# Study problems: a nanobody on a flagellar protein

The surface in question is a greasy patch with a positively charged rim. It belongs to a flagellar protein from Oceanobacillus, possibly one domain of it, and the binder is a nanobody. No laboratory measurements stand behind what follows: structures and binding effects alike are computational predictions. Numbering runs sequentially along each chain.

Target sequence: MREIVRNCRLCQESMDNSPFMLCQTCLKESEQVWNFIKKNPFVSIKDISVATEVSFEKVERMINFGKERQQRVVNRE

Starting nanobody: QVQLQESGGGLVQPGGSLRLSCAASGRISDIINMSWFRQAPGKEREFVAVAEEDGGSTFYADSVQGRFTVSRDDAKNTVYLQMNSLKPEDTAVYYCAIEVVLPGGSVEQYWGQGTQVTVSA

Predicted complex (target, then binder):
């Protein structure tokens, strides 16, 4: 079929007909991780991984992904 | 808090052209992907085009390749779809979709409300 097929940048699972870089599972996990960080600043990746039950590697990728994108913002005001 | 505003739809004769716009507003740290989908009556929503992040690639559904052009203006947080050589088969509600990084680092995905494109006499 001529539908878009993308691989999620966090888990590498295929996503049919999605314009996004993250699948819905990884998107939901990302929300859990970032909500935990908001409530618990200065925690380690290991602490985040244990608390959210998201793998260490995936948490690391989520944080690096968000950090990289924030640094690319030219003008937010 | 992010809102999408679509515009540019309408009625056009076969062979005609339209240009769709979709502007994102709200506090956004980065826009990752900007894309267009469409849904014809009685059919499932289908991919049309995507403009990947700065300096990235564009991709098109086979049915629109060579006729449609997606572009983005990151200064205005806006994606465009230039539609040329329109056919009755292009009749659908067109939706923009974006994936963004918000202040704080979270990733969120937003869909527009849709704009009608009708290609017929």
């Amino acid at each position: 079929m001529r539908e878009i097929v993308r691989n999620c940048r966090l888990c590498q699972e295929s996503m049919d007909n999605s314009p996004f870089m993250l699948c819905q599972t990884c998107l939901k996990e990302s929300e859990q991780v970032w909500n935990f960080i908001k409530k618990n600043p200065f925690v380690s990746i290991k602490d985040i991984s244990v608390a959210t039950e998201v793998s260490f590697e995936k948490v690391e990728r989520m944080i690096n992904f968000g950090k990289e994108r924030q640094q690319r913002v030219v003008n937010r005001e | 808090q992010v809102q999408l505003q679509e515009s540019g739809g309408g009625l056009v004769q076969p062979g005609g052209s339209l240009r769709l716009s979709c502007a994102a507003s709200g506090r956004i740290s980065d826009i990752i992907n900007m894309s267009w989908f469409r849904q014809a009556p009685g059919k499932e929503r289908e991919f049309v085009a995507v403009a990947e992040e700065d300096g990235g690639s564009t991709f098109y559904a086979d049915s629109v390749q060579g006729r449609f052009t997606v572009s983005r203006d990151d200064a205005k947080n806006t994606v465009y779809l230039q539609m040329n050589s329109l056919k009755p088969e292009d009749t659908a509600v067109y939706y923009c979709a974006i994936e963004v990084v918000l202040p704080g680092g979270s990733v969120e995905q937003y869909w527009g409300q849709g704009t009608q494109v009708t290609v017929s006499a």

In the starting model, the nanobody covers the target's loop from Pro19 to Leu22 and the nearby helix residues Leu27, Trp34 and Phe65. Around them lie Arg6, Arg69 and Arg72, which face acids on the binder. CDR3 supplies much of the greasy contact, and CDR1 and CDR2 supply most of the acids. Each trial changes the incumbent, the best design so far, which at first is the starting nanobody.

Trial 1. Problem: V107F puts a larger, aromatic side chain in CDR3. Does it help? Solution: It is predicted to bind about as tightly as before, so the incumbent stays. Val107 packs against the target's Leu22 and Phe65; Phe107 keeps Leu22 and Phe65 and adds Ser30 and Gly66. Elsewhere, the binder's Ser29 loses its packing on Gln70, and Asp30 loses its salt bridge with Arg72. These losses may offset the added aromatic contact.

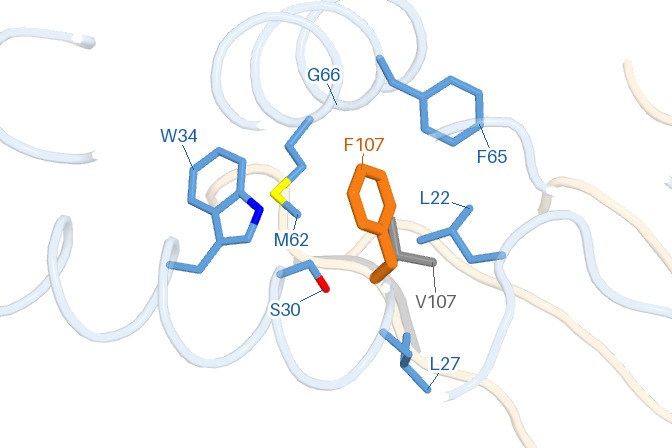
V107F, with the old side chain in gray, the new one in orange and target residues including Leu22, Ser30 and Phe65 in blue. Here and below, any dashes link polar atoms that lie close in one sampled model; the text follows the consensus of the predictions, so the two can differ.

Trial 2. Problem: E53D + G104L + Q109F shortens an acid in CDR2 and places two greasy side chains in CDR3. What happens? Solution: The trio is predicted to destabilize the complex, and the incumbent stays. Before the change, Glu53 forms salt bridges with Arg69 and Arg72, Gly104 lightly touches Trp34 and Gln70, and Gln109 packs on Phe20 and Leu27 while hydrogen-bonding to Gln24 and the backbone of Leu22. The variant's placement is too uncertain to read new contacts. Phe109 cannot replace the side-chain hydrogen bonds of Gln109, which may contribute, but the three mutations are not separated.

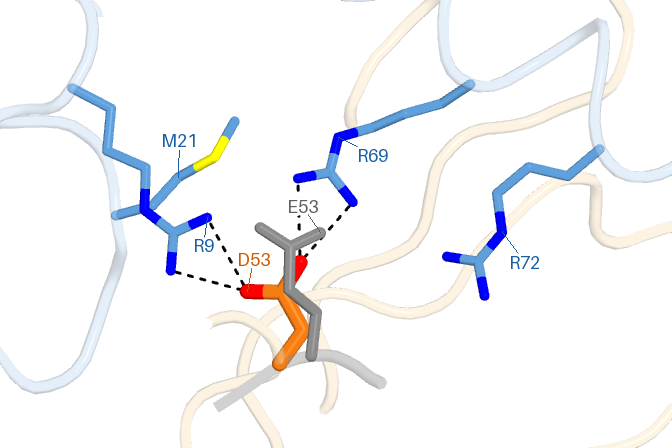
E53D, drawn with the target's Arg9, Met21, Arg69 and Arg72.

Trial 3. Problem: D30W trades an acid in CDR1 for a large aromatic residue, on a target rich in arginine. Is the charge missed? Solution: Apparently not: the mutant is predicted to bind more tightly and becomes the incumbent. Asp30 had salt bridges with Arg69 and Arg72. Trp30 instead packs across Arg69, Arg72, Val73 and Arg76. Asp54 and Asp74 gain salt bridges with Arg76, and Glu53 now packs on Met21, while Ser29 loses Gln70. A broad aromatic side chain probably covers this surface better than a small acid, with neighboring acids still answering the arginines.

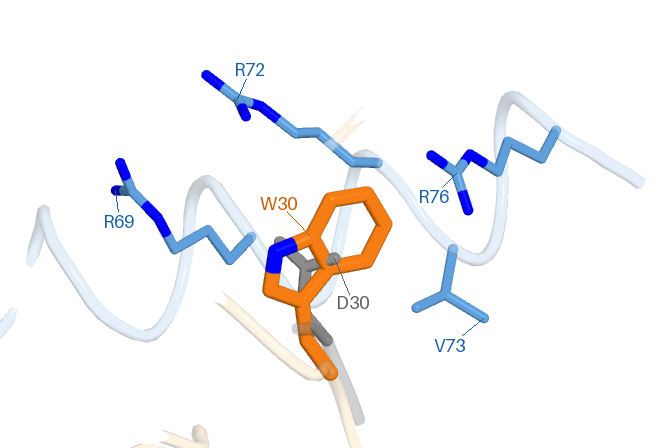
D30W, drawn with the target's Arg69, Arg72, Val73 and Arg76.

Trial 4. Problem: D54E + Q109M lengthens an acid in CDR2 and swaps a polar CDR3 residue for a greasy one. How does the pair fare? Solution: It is predicted to bind much more weakly; the incumbent stays. Asp54's salt bridge with Arg76 has no steady replacement from Glu54. Met109 still packs on Phe20 and Leu27 but lacks Gln109's hydrogen bonds to Gln24 and the backbone of Leu22. Glu53 also leaves Met21, though Phe37 gains Phe20 and Phe47 gains Pro19. Lost polar contacts are a likely cause, but this pair cannot say which mutation matters more.

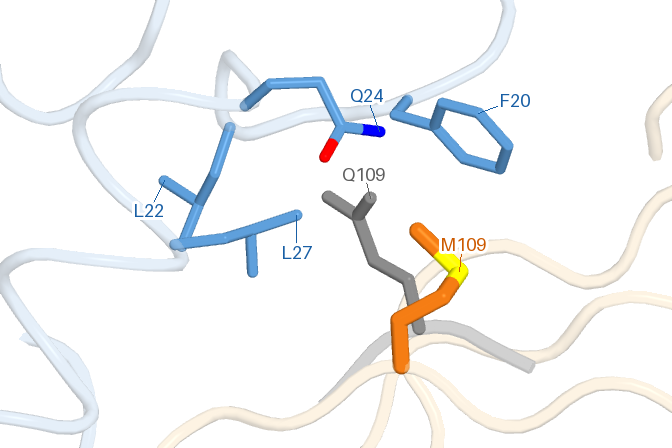
Q109M, drawn with the target's Phe20, Leu22, Gln24 and Leu27.

Trial 5. Problem: S29L + G55D adds a greasy side chain in CDR1 and an acid in CDR2. Better or worse? Solution: Neither; predicted binding is essentially unchanged, and the incumbent stays. Ser29 makes only slight contact with Gln70 and Val73, whereas Leu29 packs on them properly. Position 55 has no steady target contact before or after. Meanwhile Ile32 leaves Arg69, and Asn33 and Glu53 leave Met21, so the gain at position 29 may simply be cancelled.

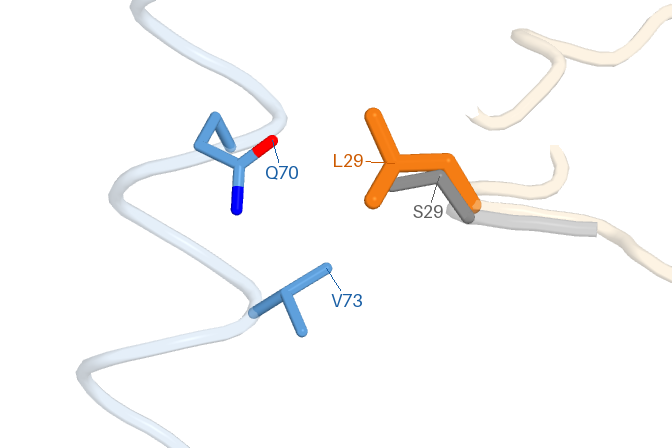
S29L, drawn with the target's Gln70 and Val73.

Trial 6. Problem: D54E now stands alone. Does one longer acid in CDR2 change anything? Solution: The complex is predicted to be about equally stable, and the incumbent stays. Glu54 keeps the salt bridge with Arg76, and the only loss noted is Asn33's packing on Met21. The charge is the same, which probably explains the tolerance. This also suggests that D54E by itself does not account for the failure in trial 4, leaving Q109M or the combination under suspicion.

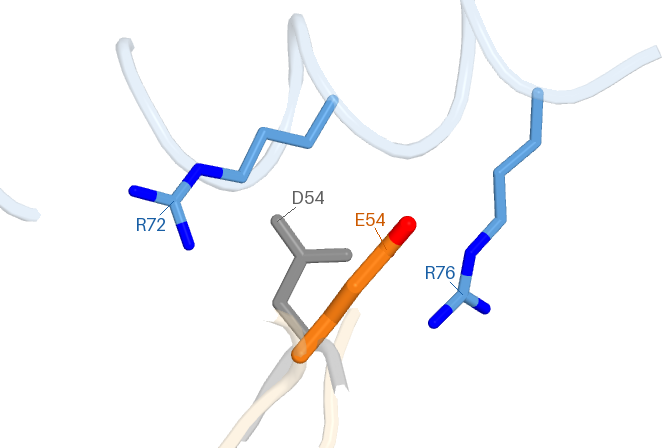
D54E, drawn with the target's Arg72 and Arg76.

Trial 7. Problem: E52Q + A97W + G105Y neutralizes an acid in CDR2 and brings two large aromatic residues into CDR3. Can the interface take them? Solution: The trio is predicted to destabilize the complex strongly, so the incumbent stays. In the incumbent, Glu52 has a salt bridge with Arg6, Ala97 packs on Phe20, and Gly105 lies lightly against Trp34, Gly66 and Gln70. No reliable placement emerges for the variant. Gln52 carries no charge to pair with Arg6, a plausible handicap, but blame cannot be divided among the three.

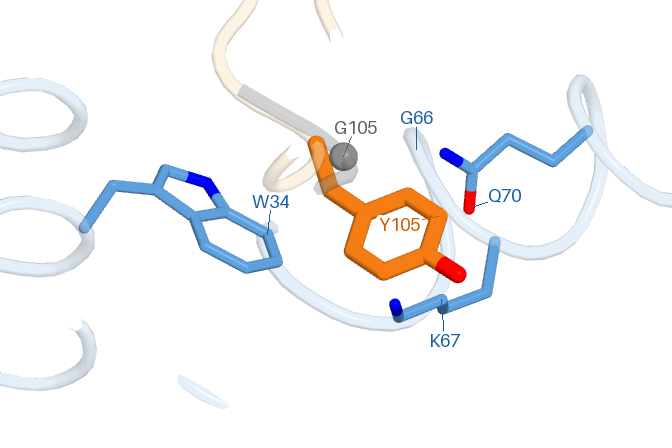
G105Y, laid onto the earlier design's pose, with the target's Trp34, Gly66, Lys67 and Gln70.

Trial 8. Problem: A97M enlarges a small CDR3 residue while keeping it greasy. Is more bulk welcome? Solution: No; the mutant is predicted to bind much more weakly, and the incumbent stays. Met97 packs on Phe20 just as Ala97 does. The changes lie around it: Ser35 leaves Pro19, Glu53 leaves Met21, and Asp54 loses its salt bridge with Arg76, while Phe47 gains Pro19 and Glu53 gains a salt bridge with Arg9. The extra size may push neighboring contacts out of place.

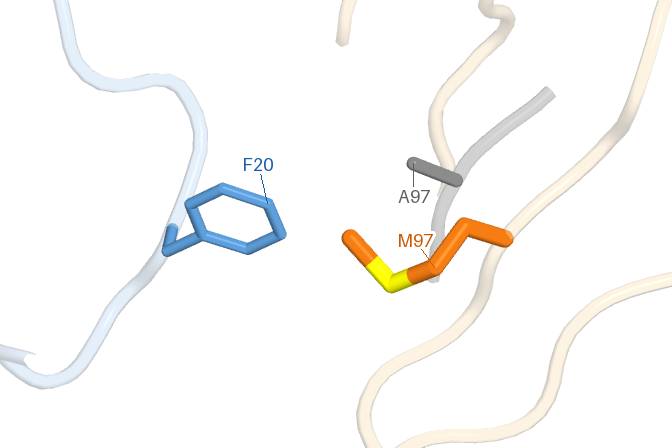
A97M, drawn with the target's Phe20.

Trial 9. Problem: E99R reverses a charge in CDR3. What does the complex make of it? Solution: It is predicted to be strongly destabilized, and the incumbent stays. Glu99 packs on Phe20 and Met21, and its side chain hydrogen-bonds to the backbone of Met21 and Leu22. With Arg99 the model gives no trustworthy placement. The likely reason is that arginine does not reproduce the acid's hydrogen bonds.

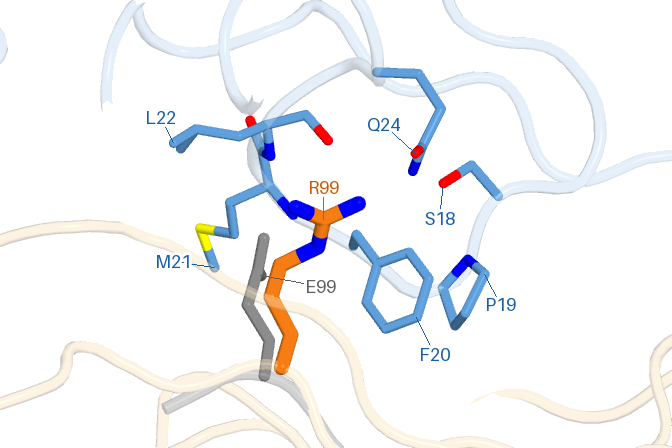
E99R, laid onto the earlier design's pose, with target residues including Phe20, Met21 and Leu22.

Trial 10. Problem: E99L tries a greasy, uncharged residue at the same CDR3 position. Does matching the greasy neighbors suffice? Solution: It does not: predicted binding is much weaker, and the incumbent stays. Glu99's packing on Phe20 and Met21 might seem to suit leucine, but a leucine side chain cannot form the hydrogen bonds to the backbone of Met21 and Leu22. That loss is the probable reason, although the variant's own contacts remain unresolved.

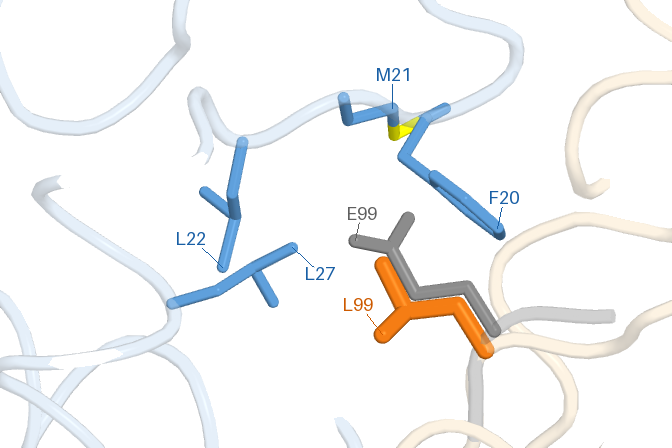
E99L, drawn with the target's Phe20, Met21, Leu22 and Leu27.

Trial 11. Problem: E53D is tested alone, making a CDR2 acid shorter without altering its charge. Is charge enough? Solution: Evidently not here, since the mutant is predicted to bind far more weakly; the incumbent stays. Glu53 packs on Met21 and forms salt bridges with Arg69 and Arg72. Asp53 has no dependable modelled position, but its shorter side chain may reach these partners poorly. The same mutation may therefore have contributed to trial 2, though the incumbent was different there.

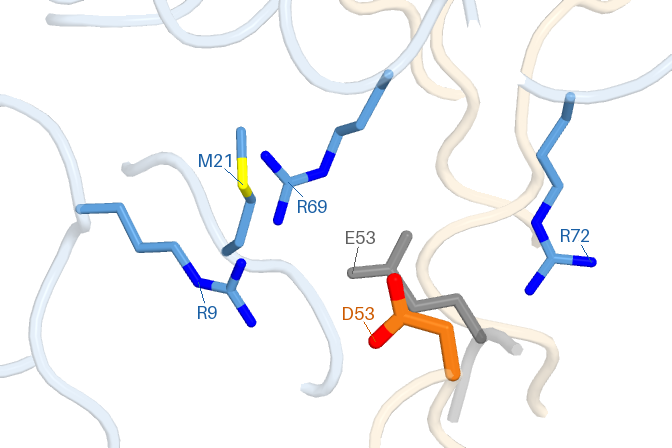
E53D, drawn with the target's Arg9, Met21, Arg69 and Arg72.

Trial 12. Problem: W30E + S35W + V107F restores an acid at position 30 in CDR1, enlarges another CDR1 residue and revisits position 107 in CDR3. What is the verdict? Solution: The combination is predicted to destabilize the complex severely, and the incumbent stays. At stake are Trp30's packing on Arg69, Arg72, Val73 and Arg76, Ser35's on Pro19, and Val107's on Leu22, Leu27 and Phe65. The new contacts cannot be read with confidence. V107F alone was neutral in the starting design, so suspicion falls on the other two, perhaps through the loss of Trp30's broad aromatic contact.

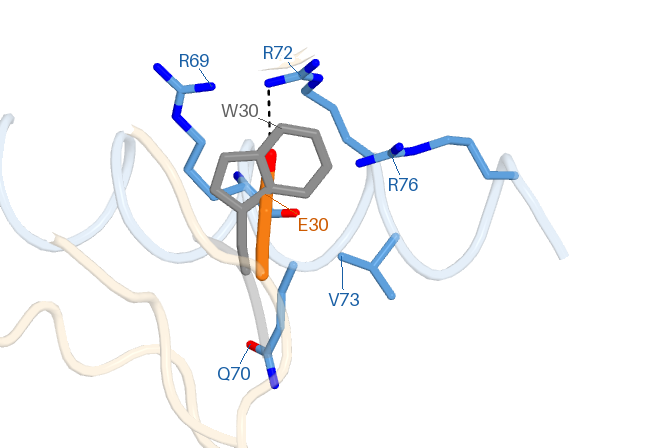
W30E, drawn with the target's Arg69, Gln70, Arg72, Val73 and Arg76.

Trial 13. Problem: S29F + S106Q enlarges a CDR1 residue and a CDR3 residue. Do they earn their place? Solution: Yes; the pair is predicted to stabilize the complex and becomes the incumbent. Phe29 packs on Arg69, Gln70 and Val73, where Ser29 had only slight contact with the latter two. Gln106 stays on Trp34, as Ser106 did. There are costs: Ile32 leaves Arg69, Asn33 leaves Met21, and Asp74 loses its salt bridge with Arg76. Phe29's aromatic bulk is a plausible source of the gain, but S106Q is not excluded.

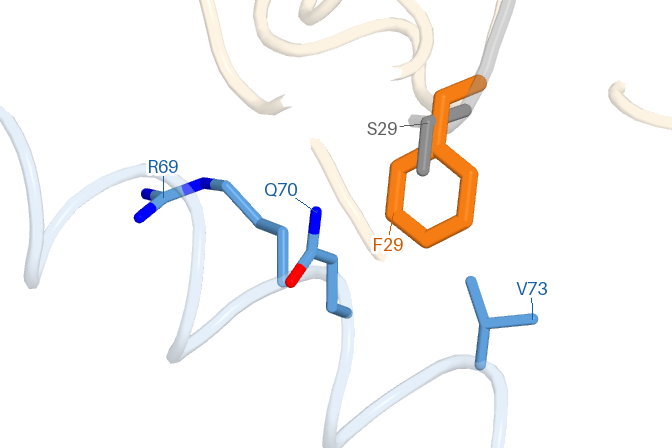
S29F, drawn with the target's Arg69, Gln70 and Val73.

Trial 14. Problem: Q106P + V107F + Q109H reshapes a stretch of CDR3. What does it do together? Solution: The trio is predicted to bind much more tightly and becomes the incumbent. Pro106 keeps the packing on Trp34. Phe107 goes beyond Val107's contacts with Leu22 and Phe65, reaching Leu10, Ser30, Trp34 and Met62, and its backbone hydrogen-bonds to Ser30. His109 retains Gln109's packing on Phe20 and Leu27 and its hydrogen bonds to Gln24 and the backbone of Leu22. Glu99 gains Leu22, while Phe29 leaves Arg69 and Asp62 loses its contacts with Arg2. Phe107's larger greasy contact probably helps, yet V107F alone was neutral in trial 1, so the credit belongs to the set in this setting.

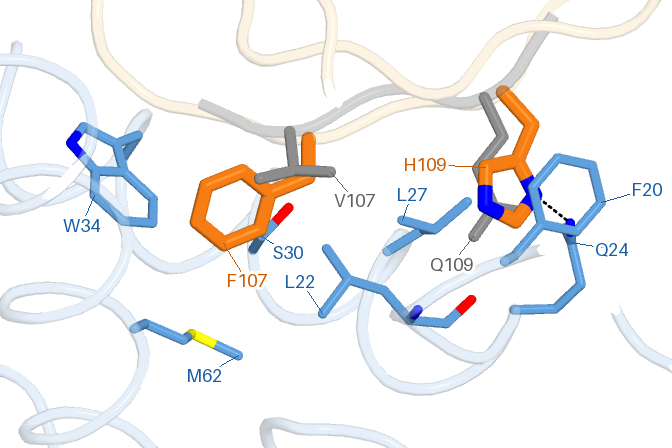
V107F and Q109H, drawn with target residues including Leu22, Gln24, Ser30, Trp34 and Met62.

Trial 15. Problem: F107R replaces an aromatic CDR3 residue with a long, charged one. Can it fill the same space? Solution: The mutant is predicted to bind far more weakly, so the incumbent stays. Phe107 packs among Leu10, Leu22, Ser30, Trp34, Met62 and Phe65. Arg107 finds no convincing position in the model, plausibly because a positive charge is poorly suited to such greasy surroundings.

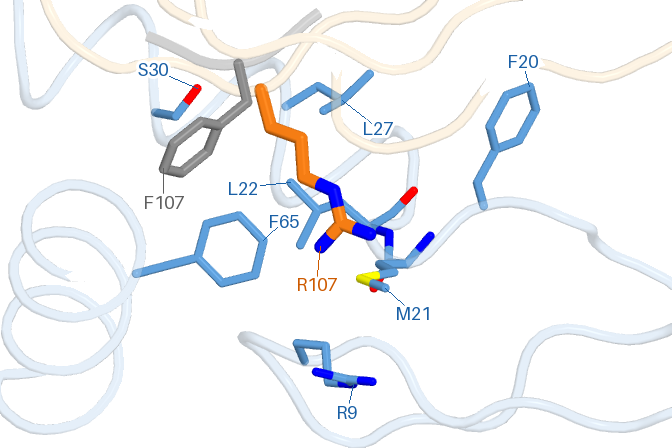
F107R, laid onto the earlier design's pose, with target residues including Leu22, Leu27, Ser30 and Phe65.

Trial 16. Problem: F29Q + I32V + S35V alters three CDR1 residues, one to a polar side chain and two to valine. Is CDR1 this flexible? Solution: The trio is predicted to destabilize the complex greatly, and the incumbent stays. Gln29 keeps Gln70 but loses Val73. Val32 still packs on Met21 and Phe65, as Ile32 does, and Val35 adds Phe20 to Ser35's contact with Pro19. Glu53 leaves Met21. Losing the aromatic Phe29 may hurt, but these modest contact changes do not explain so large an effect, and the mutations are not separated.

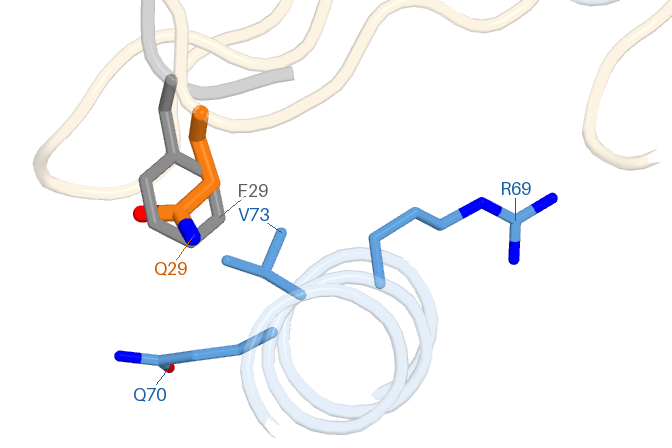
F29Q, drawn with the target's Arg69, Gln70 and Val73.

The design from trial 14 is the overall best, predicted to bind much more tightly than the starting nanobody. It carries S29F, D30W, S106P, V107F and Q109H.

Final nanobody: QVQLQESGGGLVQPGGSLRLSCAASGRIFWIINMSWFRQAPGKEREFVAVAEEDGGSTFYADSVQGRFTVSRDDAKNTVYLQMNSLKPEDTAVYYCAIEVVLPGGPFEHYWGQGTQVTVSA

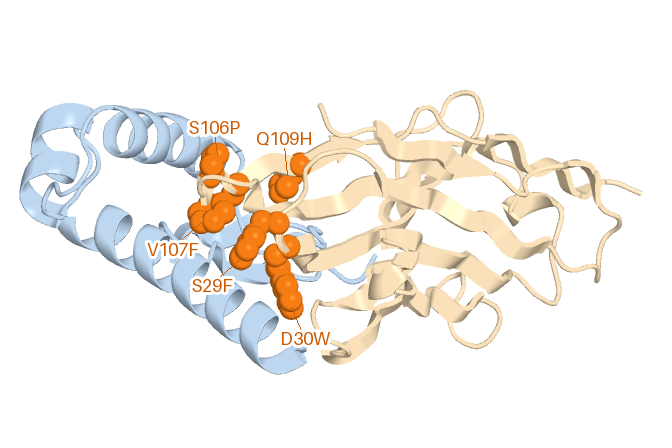
The whole final complex, with the target in pale blue, the binder in pale orange and the side chains that differ from the start as orange spheres.

What does this target want from a binder? Over the arginine-rich helix, the predictions favor a broad aromatic residue at position 30, and probably one at 29, where leucine was neutral alongside G55D. Nearby acids should remain. Position 53 favors glutamate over the shorter aspartate, while position 54 accepts either acid. Glu52 pairs with Arg6, but its replacement was tested only in company.

Against the loop from Pro19 to Leu22, position 99 needs glutamate, since neither arginine nor leucine is tolerated, and position 97 should stay small. Position 109 seems to want a side chain that both packs and hydrogen-bonds, as glutamine and histidine do; the evidence against greasy replacements comes only from combinations. Position 107 suits phenylalanine in the final CDR3 setting, though not as a guaranteed gain elsewhere, and arginine there is best avoided. Position 106 keeps its contact with Trp34 as serine, glutamine or proline. Finally, changes at position 35 call for caution: both failed, but always alongside other mutations.